Designing a minibinder against an Asp23/Gls24 family protein

The target is an Asp23/Gls24 family envelope stress response protein from the Terrabacteria group, or possibly one domain of it. The site combines an exposed strand edge, the helix beside it and nearby loops. All structures and binding outcomes here come from computation, not from measurement.

Target sequence: MALQVSGNLHVSNDVIADIAGKAAMECYGIVGMSSPSLQDGIATLLPANRLRRGIQVTSSEAGIHVDVYVILEYGTNIGTVSQNLIDNITYTLDTYVQVPLDGIDVHVQGVKVRK

Starting binder, 92 residues: SNDITATLRIEKKGNIIYELRVGGKVIIRVIIEPIPGYSPKADRLYELAQKRRSGKGKKLSKEEMKEIRELMEEIKEEFSEIEEKYEKRRNQ

Predicted starting complex, target first:
């Protein structure tokens, strides 16, 4: 499943998810990625080799839609963290994938205290 | 229309949903699970929403409904930077 970018480059949704997941983990206030479903009402951090499971990419005629599932650091401002996350993913996708971004959904699944 | 609008709502599961629309199309959505203790405003909004649902035909007071609207507007304002940045990007 690939989107047509400018020229003849085809990029798979799995590659897009890897790029978005890496971009998300670079953001201040993000403890990690989580799965789309809560286990017993508690968000579970994904291991480093499974970060793309916290990203869902859907392709359409209008471009791609990205769902990002995250756990925030306790004590951070959700608006600021969300804005930075969206900006970084958008910038990274615009820079490296150059595919129309139809929308971004950020799913704040929980918070964690850093030890 | 290319109007930018931002809305906030709370779903029956307790999720708080922020949406930014351009021309009626949602381009950014932030979905916040109910996370007790994370935000006093969100905790209070969740409490009022649950009272409203569990009331068995009893309605919230006018004061409680006003509080819901005020909390929703205050929480929505926490995301105002998203709207501001998107407006700047659009105008460049």
């Amino acid at each position: 499943m690939a989107l047509q970018v400018s020229g003849n480059l085809h990029v798979s949704n799995d590659v897009i998810a890897d790029i978005a997941g890496k971009a998300a983990m670079e953001c201040y206030g993000i403890v990690g990625m989580s799965s789309p479903s809560l286990q017993d009402g508690i968000a579970t951090l994904l291991p480093a080799n499974r970060l793309r499971r916290g990203i869902q990419v859907t392709s359409s005629e209008a471009g791609i839609h990205v769902d990002v599932y995250v756990i925030l650091e306790y004590g951070t401002n959700i608006g600021t963290v969300s804005q930075n996350l969206i900006d970084n993913i958008t910038y990274t996708l615009d820079t490296y994938v150059q595919v129309p971004l139809d929308g971004i959904d950020v799913h704040v699944q929980g918070v964690k205290v850093r030890k | 229309s290319n109007d930018i609008t931002a809305t906030l709502r709370i779903e029956k599961k307790g999720n708080i949903i922020y949406e930014l629309r351009v021309g009626g199309k949602v381009i950014i959505r932030v979905i916040i699970e109910p996370i007790p203790g994370y935000s006093p405003k969100a905790d209070r909004l969740y409490e009022l929403a649950q009272k409203r649902r569990s009331g068995k035909g009893k309605k919230l007071s006018k004061e409680e409904m006003k509080e819901i609207r005020e909390l929703m507007e205050e929480i929505k304002e926490e995301f105002s930077e998203i709207e501001e940045k998107y407006e700047k990007r659009r105008n460049q």

The binder's third strand pairs with target I104, V106 and V108, and the following loop reaches toward target Y74 and V111. Its second helix lies along the target helix from I78 to D87. Each candidate is built on the best design so far, the template, and compared with it. Changes always refer to binder residues.

The first candidate is R29T, in the pairing strand. R29 makes backbone hydrogen bonds with target I104 and V106 and a salt bridge with D105. Predicted affinity goes sharply down. Threonine keeps the strand pairing and even hydrogen-bonds to D105, but the salt bridge is gone. A short, neutral side chain is probably a poor substitute for a positive charge opposite this aspartate.

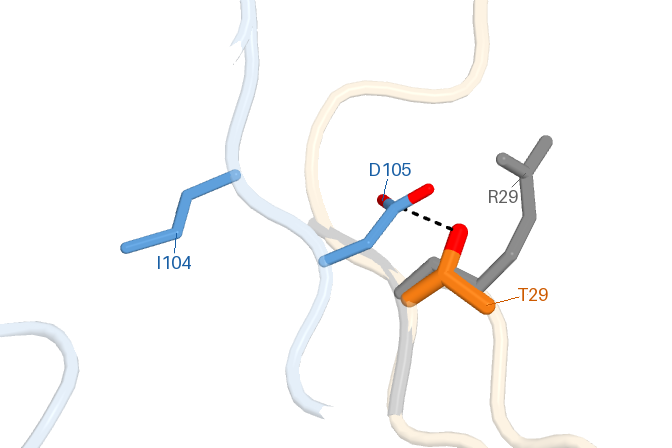
R29T beside target I104 and D105, with the old side chain gray, the new one orange and target residues blue. Each close-up shows one of several predicted models, with close polar atoms joined by dashes; only those that persist from model to model count as bonds in the text.

Next is E78L, in the second helix, where the glutamate only grazes target N77, I78 and G79. With E78L, the binder is predicted to bind more tightly, and this becomes the template. Leucine also makes only glancing contact, now including T80, but binder F79 gains contact with target S82, and binder R89 forms a salt bridge with D87. An uncharged, helix-favoring residue may let this helix settle better against the target.

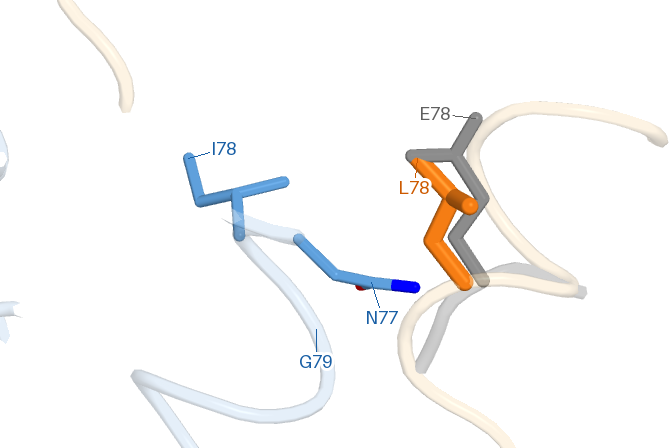
E78L with target N77, I78 and G79.

A42V alters a first-helix alanine that has no lasting contact with the target. The prediction is that A42V hinders recognition. Valine makes no contact either, and binder F79 loses touch with target S82. The effect is presumably indirect, perhaps because a beta-branched residue sits less comfortably in a helix.

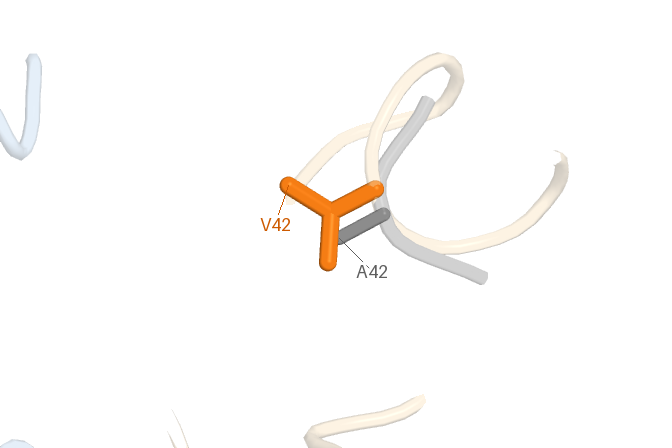
A42V, with no target residue near enough to draw.

P36K replaces a loop proline that also stays clear of the target. It appears detrimental to predicted binding. The lysine finds no partner, while binder Y38 loses its hydrogen bond to the backbone of target T76, and the F79 contact with S82 and the R89 bridge to D87 both lapse. The loop may shift in this setting, though the contacts do not show why.

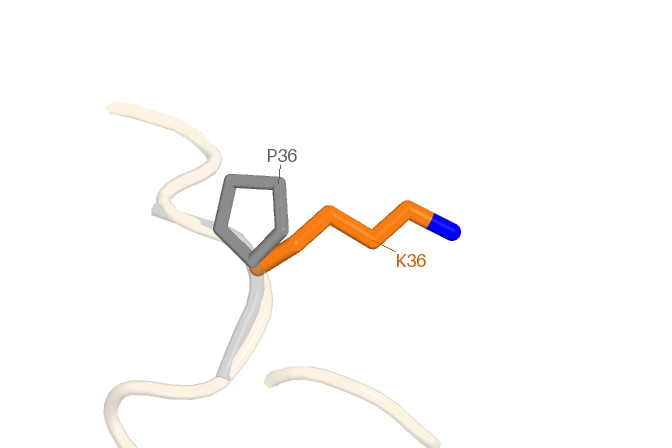
P36K, with no target residues in range.

T7S lies in the first strand, where the threonine is away from the interface. With the template as baseline, computed affinity stays about level. Serine is equally uninvolved, so the missing methyl group seems to matter little, and the template is kept.

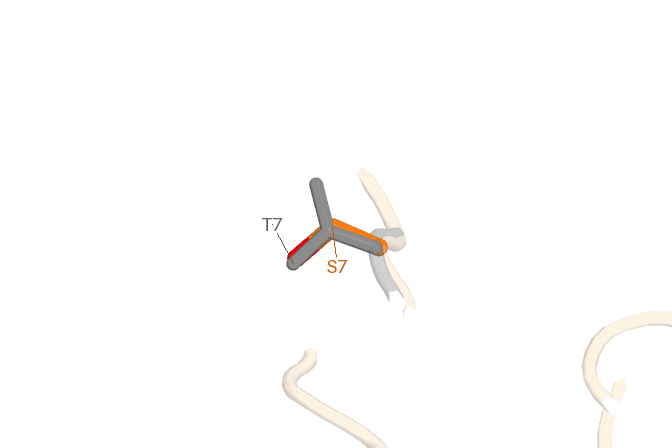
T7S, too far from the target for any of its residues to appear.

The next candidate combines I28V, L78F and R89I. I28 rests against target I86, L78 skims the start of the target helix, and R89 pairs with D87. Grafting these onto the template greatly loosens its predicted grip. V28 still reaches I86 and F78 now lies against target I78, but I89 contacts nothing, and binder F79 and K85 lose their packing with S82 and Q83. The lost charge pair or a helix displaced by the larger ring could be responsible, and the changes cannot be separated.

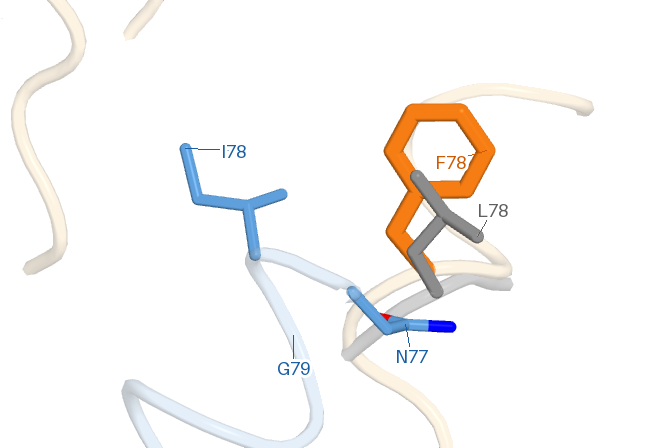
L78F with target N77, I78 and G79.

K25Q, I27M, Y38G and R89A come together. K25 and R89 form salt bridges with target D102 and D87, I27 pairs with the I104 backbone, and Y38 lies against I78 and V111 while hydrogen-bonding to T76. Predicted affinity falls steeply. The binder cannot be placed reliably, so there are no new contacts to read. Stripping away positive charges and an aromatic anchor at once is plausibly too much.

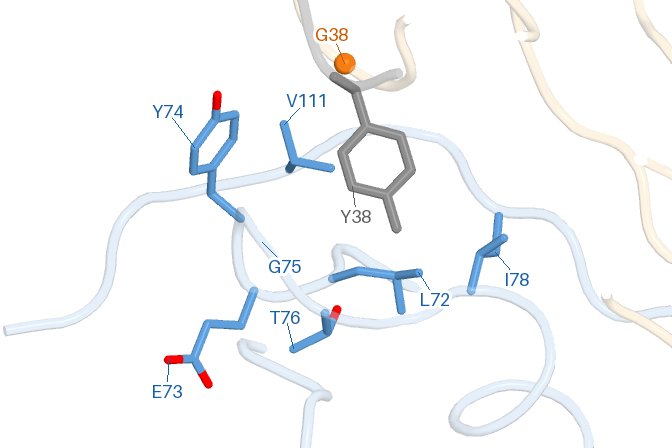
Y38G laid onto the earlier design's pose, amid target L72 to T76, I78 and V111.

Then come I28V, Y38K and K85L, replacing the isoleucine against target I86, the same tyrosine, and a lysine that touches Q83 and pairs with D87. With these, the binder is expected to bind far less tightly. Again no dependable pose emerges. Lysine would be an awkward match for the nonpolar I78 and V111, and leucine cannot pair with D87, but neither change is tested alone.

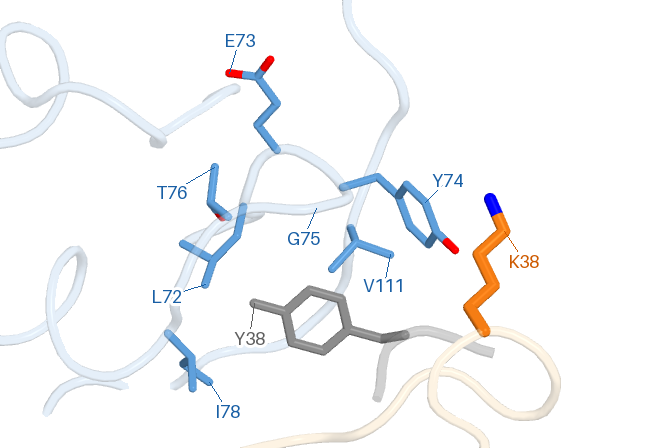
Y38K superimposed on the earlier design's pose, near target Y74, T76, I78 and V111.

The following candidate carries I27V, E33R, P36K and E83K. I27 pairs with the target I104 backbone, E33 pairs with the V108 backbone and touches and hydrogen-bonds to Q109, and P36 and E83 have no steady partners. Modelling suggests that the set enhances recognition, and it becomes the template. V27 and R33 keep the backbone pairing, and R33 also lies against target L38 and Q109 and hydrogen-bonds to the backbones of G41 and Q109. Binder I32 gains contact with V108, R89 switches from D87 to D94, and neither new lysine engages the target.

The arginine's reach is an attractive explanation, as is added positive charge facing a site rich in aspartates, but no single change can be credited. P36K, unfavorable alone, is carried forward here, so either its cost depends on context or its companions outweigh it.

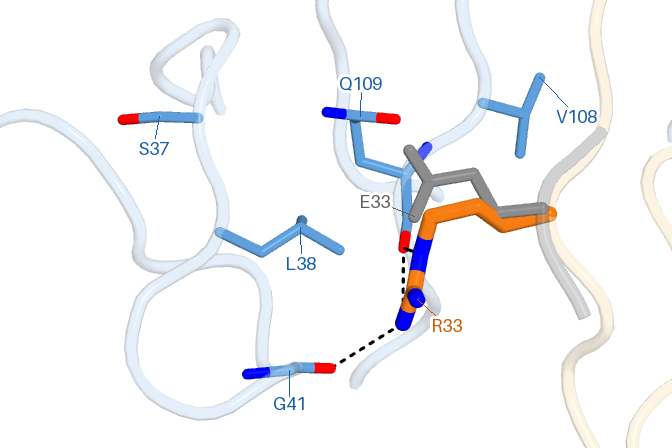
E33R with target S37, L38, G41, V108 and Q109.

F79R replaces the second-helix phenylalanine that covers target I78, G79 and S82. It appears highly detrimental to computed binding. No trustworthy placement of the binder remains. Glycine leaves the target helix flat and open here, which likely suits a nonpolar ring and offers nothing to compensate a buried charge.

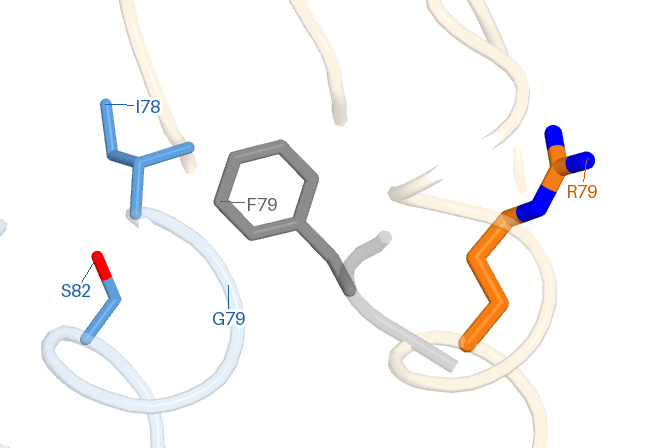
F79R laid onto the earlier design's pose, with target I78, G79 and S82.

K25M, R29I, R33K and I82W are tried as a group. K25 and R29 pair with target D102 and D105, R33 reaches L38, G41 and Q109, and I82 sits against Q83 and I86. Relative to the template, they lower predicted affinity drastically. The pose is too uncertain to interpret. Losing the charge at 29 fits the R29T result, although the other lost charge or the bulky tryptophan could also contribute.

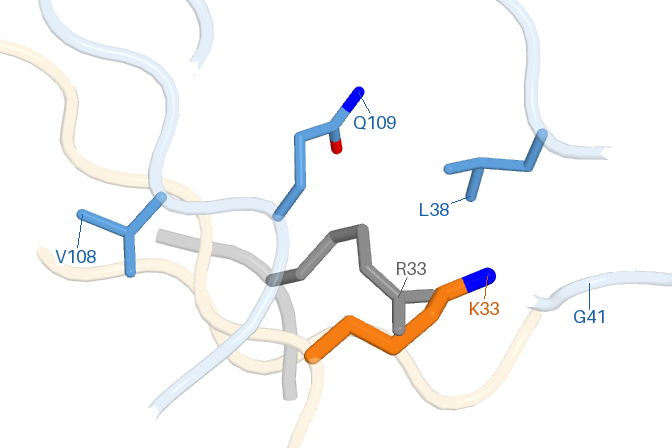
R33K with target L38, G41, V108 and Q109.

K25R alone swaps the lysine paired with target D102 for the other strongly basic residue. Grafting it onto the template leaves the modelled grip essentially unchanged. Arginine keeps the salt bridge and adds a hydrogen bond to the D102 backbone. Either positive side chain apparently serves, and the template keeps its lysine.

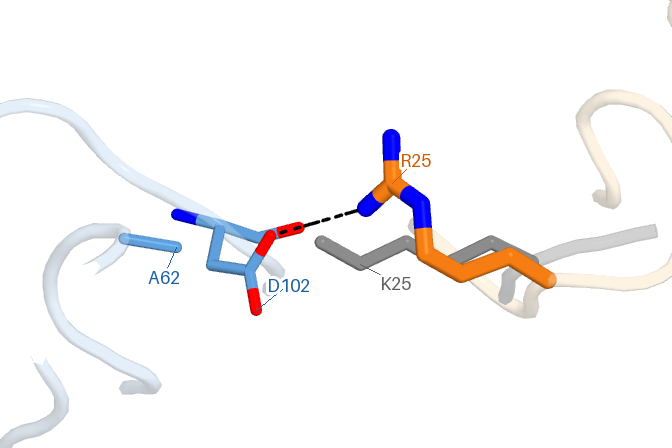
K25R with target A62 and D102.

Next are V30A, R33Y, I35E and E81K. V30 touches target S82 and V106, R33 spans L38, G41 and Q109, I35 lies over G110 and V111, and E81 meets Q83. Predicted affinity is about flat, so the template stays. A30 only brushes V106, E35 retains just G110, and K81 still meets Q83. Y33 lies along H107, V108 and Q109 and hydrogen-bonds to H107, while binder Y38 trades its T76 hydrogen bond for the backbones of V108 and G110. Gains may offset losses, and arginine is evidently not the only workable residue at 33.

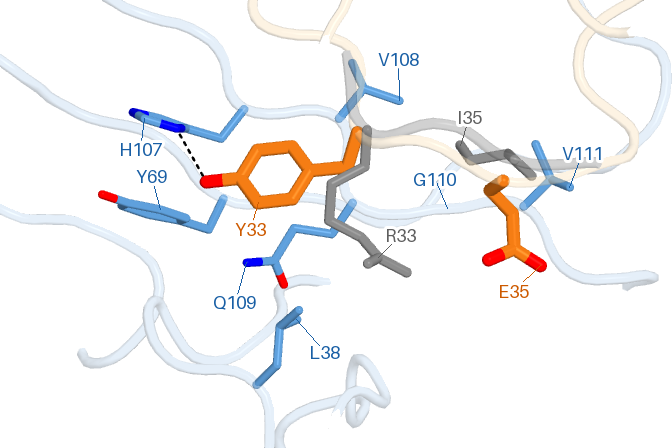
R33Y and I35E with target L38, Y69 and H107 to V111.

F79Y adds a hydroxyl to the ring lying over target I78, G79 and S82. With F79Y, the binder is predicted to bind less tightly. Tyrosine keeps I78 and G79 but loses S82. Together with F79R, this suggests a snug spot that disfavors polar groups, even on a ring of similar shape.

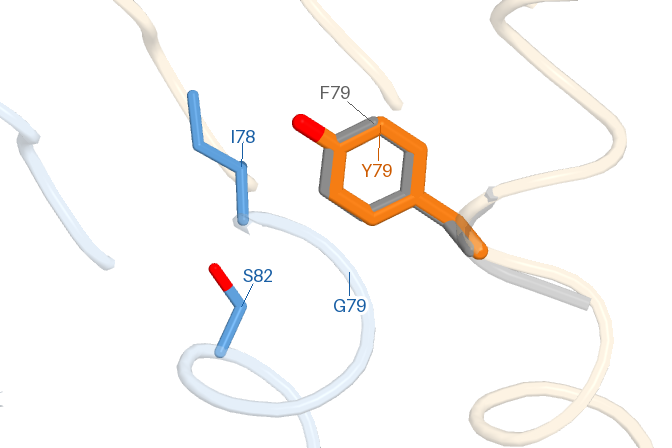
F79Y with target I78, G79 and S82.

I28T, R33H and I82A alter the isoleucine against target I86, the arginine reaching L38, G41 and Q109, and the isoleucine against Q83 and I86. The model suggests that they severely hinder recognition. T28 turns to hydrogen-bond with Q83, A82 touches only Q83, and H33 engages H107 and Q109. Binder K25 loses D102, and V27 and R29 lose their backbone bonds to I104. Since neither 28 nor 82 now covers I86, a likely reading is that this end of the strand peels away without its hydrophobic support.

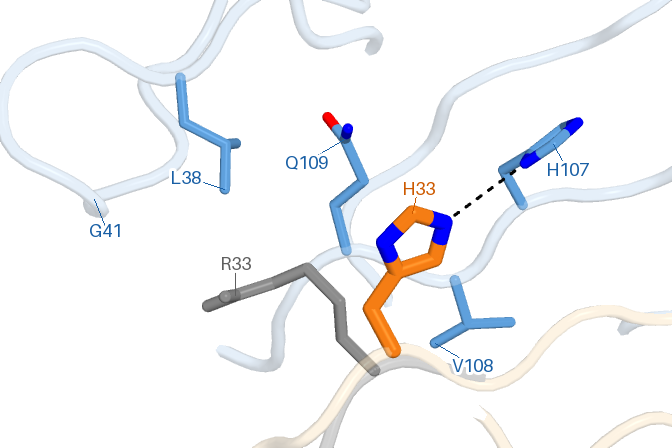
R33H with target L38, G41 and H107 to Q109.

E11D, Q50K and I68M fall in the first strand, first helix and second helix, and none of the old residues holds a contact with the target. The trio appears beneficial to predicted binding and is carried forward. The new residues also stay out of the interface. Binder Y38 gains contact with target V108 and G110 and moves its hydrogen bond from T76 to the V108 backbone, while I35 lets go of V111. A similar tyrosine shift accompanied an earlier neutral result, so the contacts do not really explain the gain.

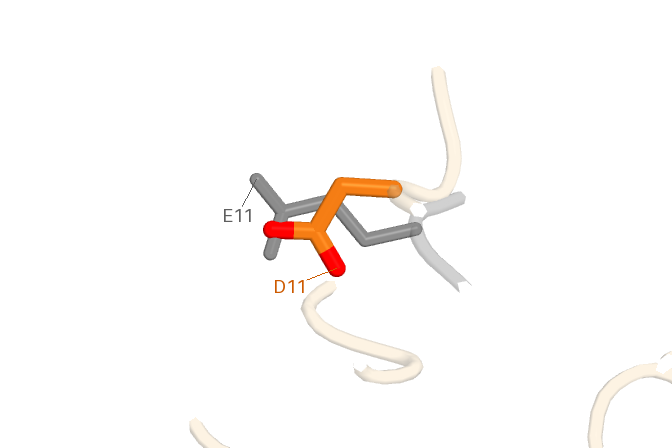
E11D, with no target residue close enough to show.

This candidate is the best overall, with a confidently modelled interface and far better predicted binding than the start. It carries E11D, I27V, E33R, P36K, Q50K, I68M, E78L and E83K.

Final binder: SNDITATLRIDKKGNIIYELRVGGKVVIRVIIRPIKGYSPKADRLYELAKKRRSGKGKKLSKEEMKEMRELMEEIKELFSEIKEKYEKRRNQ

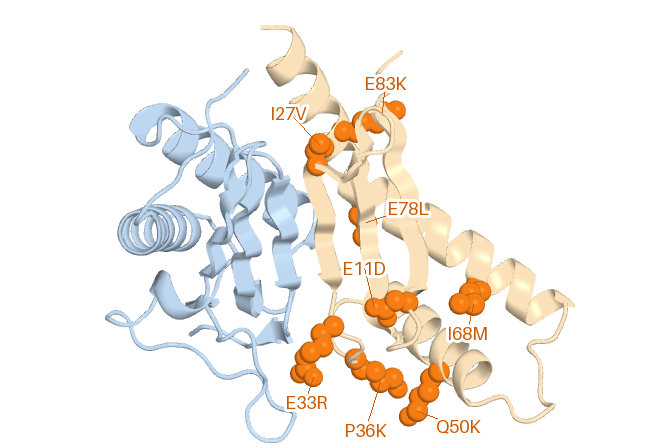
The final complex, with the target pale blue, the binder pale orange and side chains that differ from the start as orange spheres.

For this target, the predictions favor a binder whose residues 27 to 33 pair with the I104 to V108 strand edge, with positive side chains facing the aspartates alongside. The clearest case is arginine at 29 for target D105. Lysine or arginine works at 25 for D102, and K85 and R89 meet D87 and D94, though their removal was tried only with other changes. Position 33 accommodates a long or aromatic hydrogen-bonding residue near target Q109.

On the hydrophobic side, the predictions favor phenylalanine at 79 over target I78, G79 and S82, and leucine over glutamate at 78. Grouped changes also point to keeping isoleucines at 28 and 82 over target I86, and tyrosine at 38 against I78 and V111. They argue against charge or a hydroxyl at 79, neutralizing the salt bridges, uncovering I86, and assuming that a position outside the interface is free to change.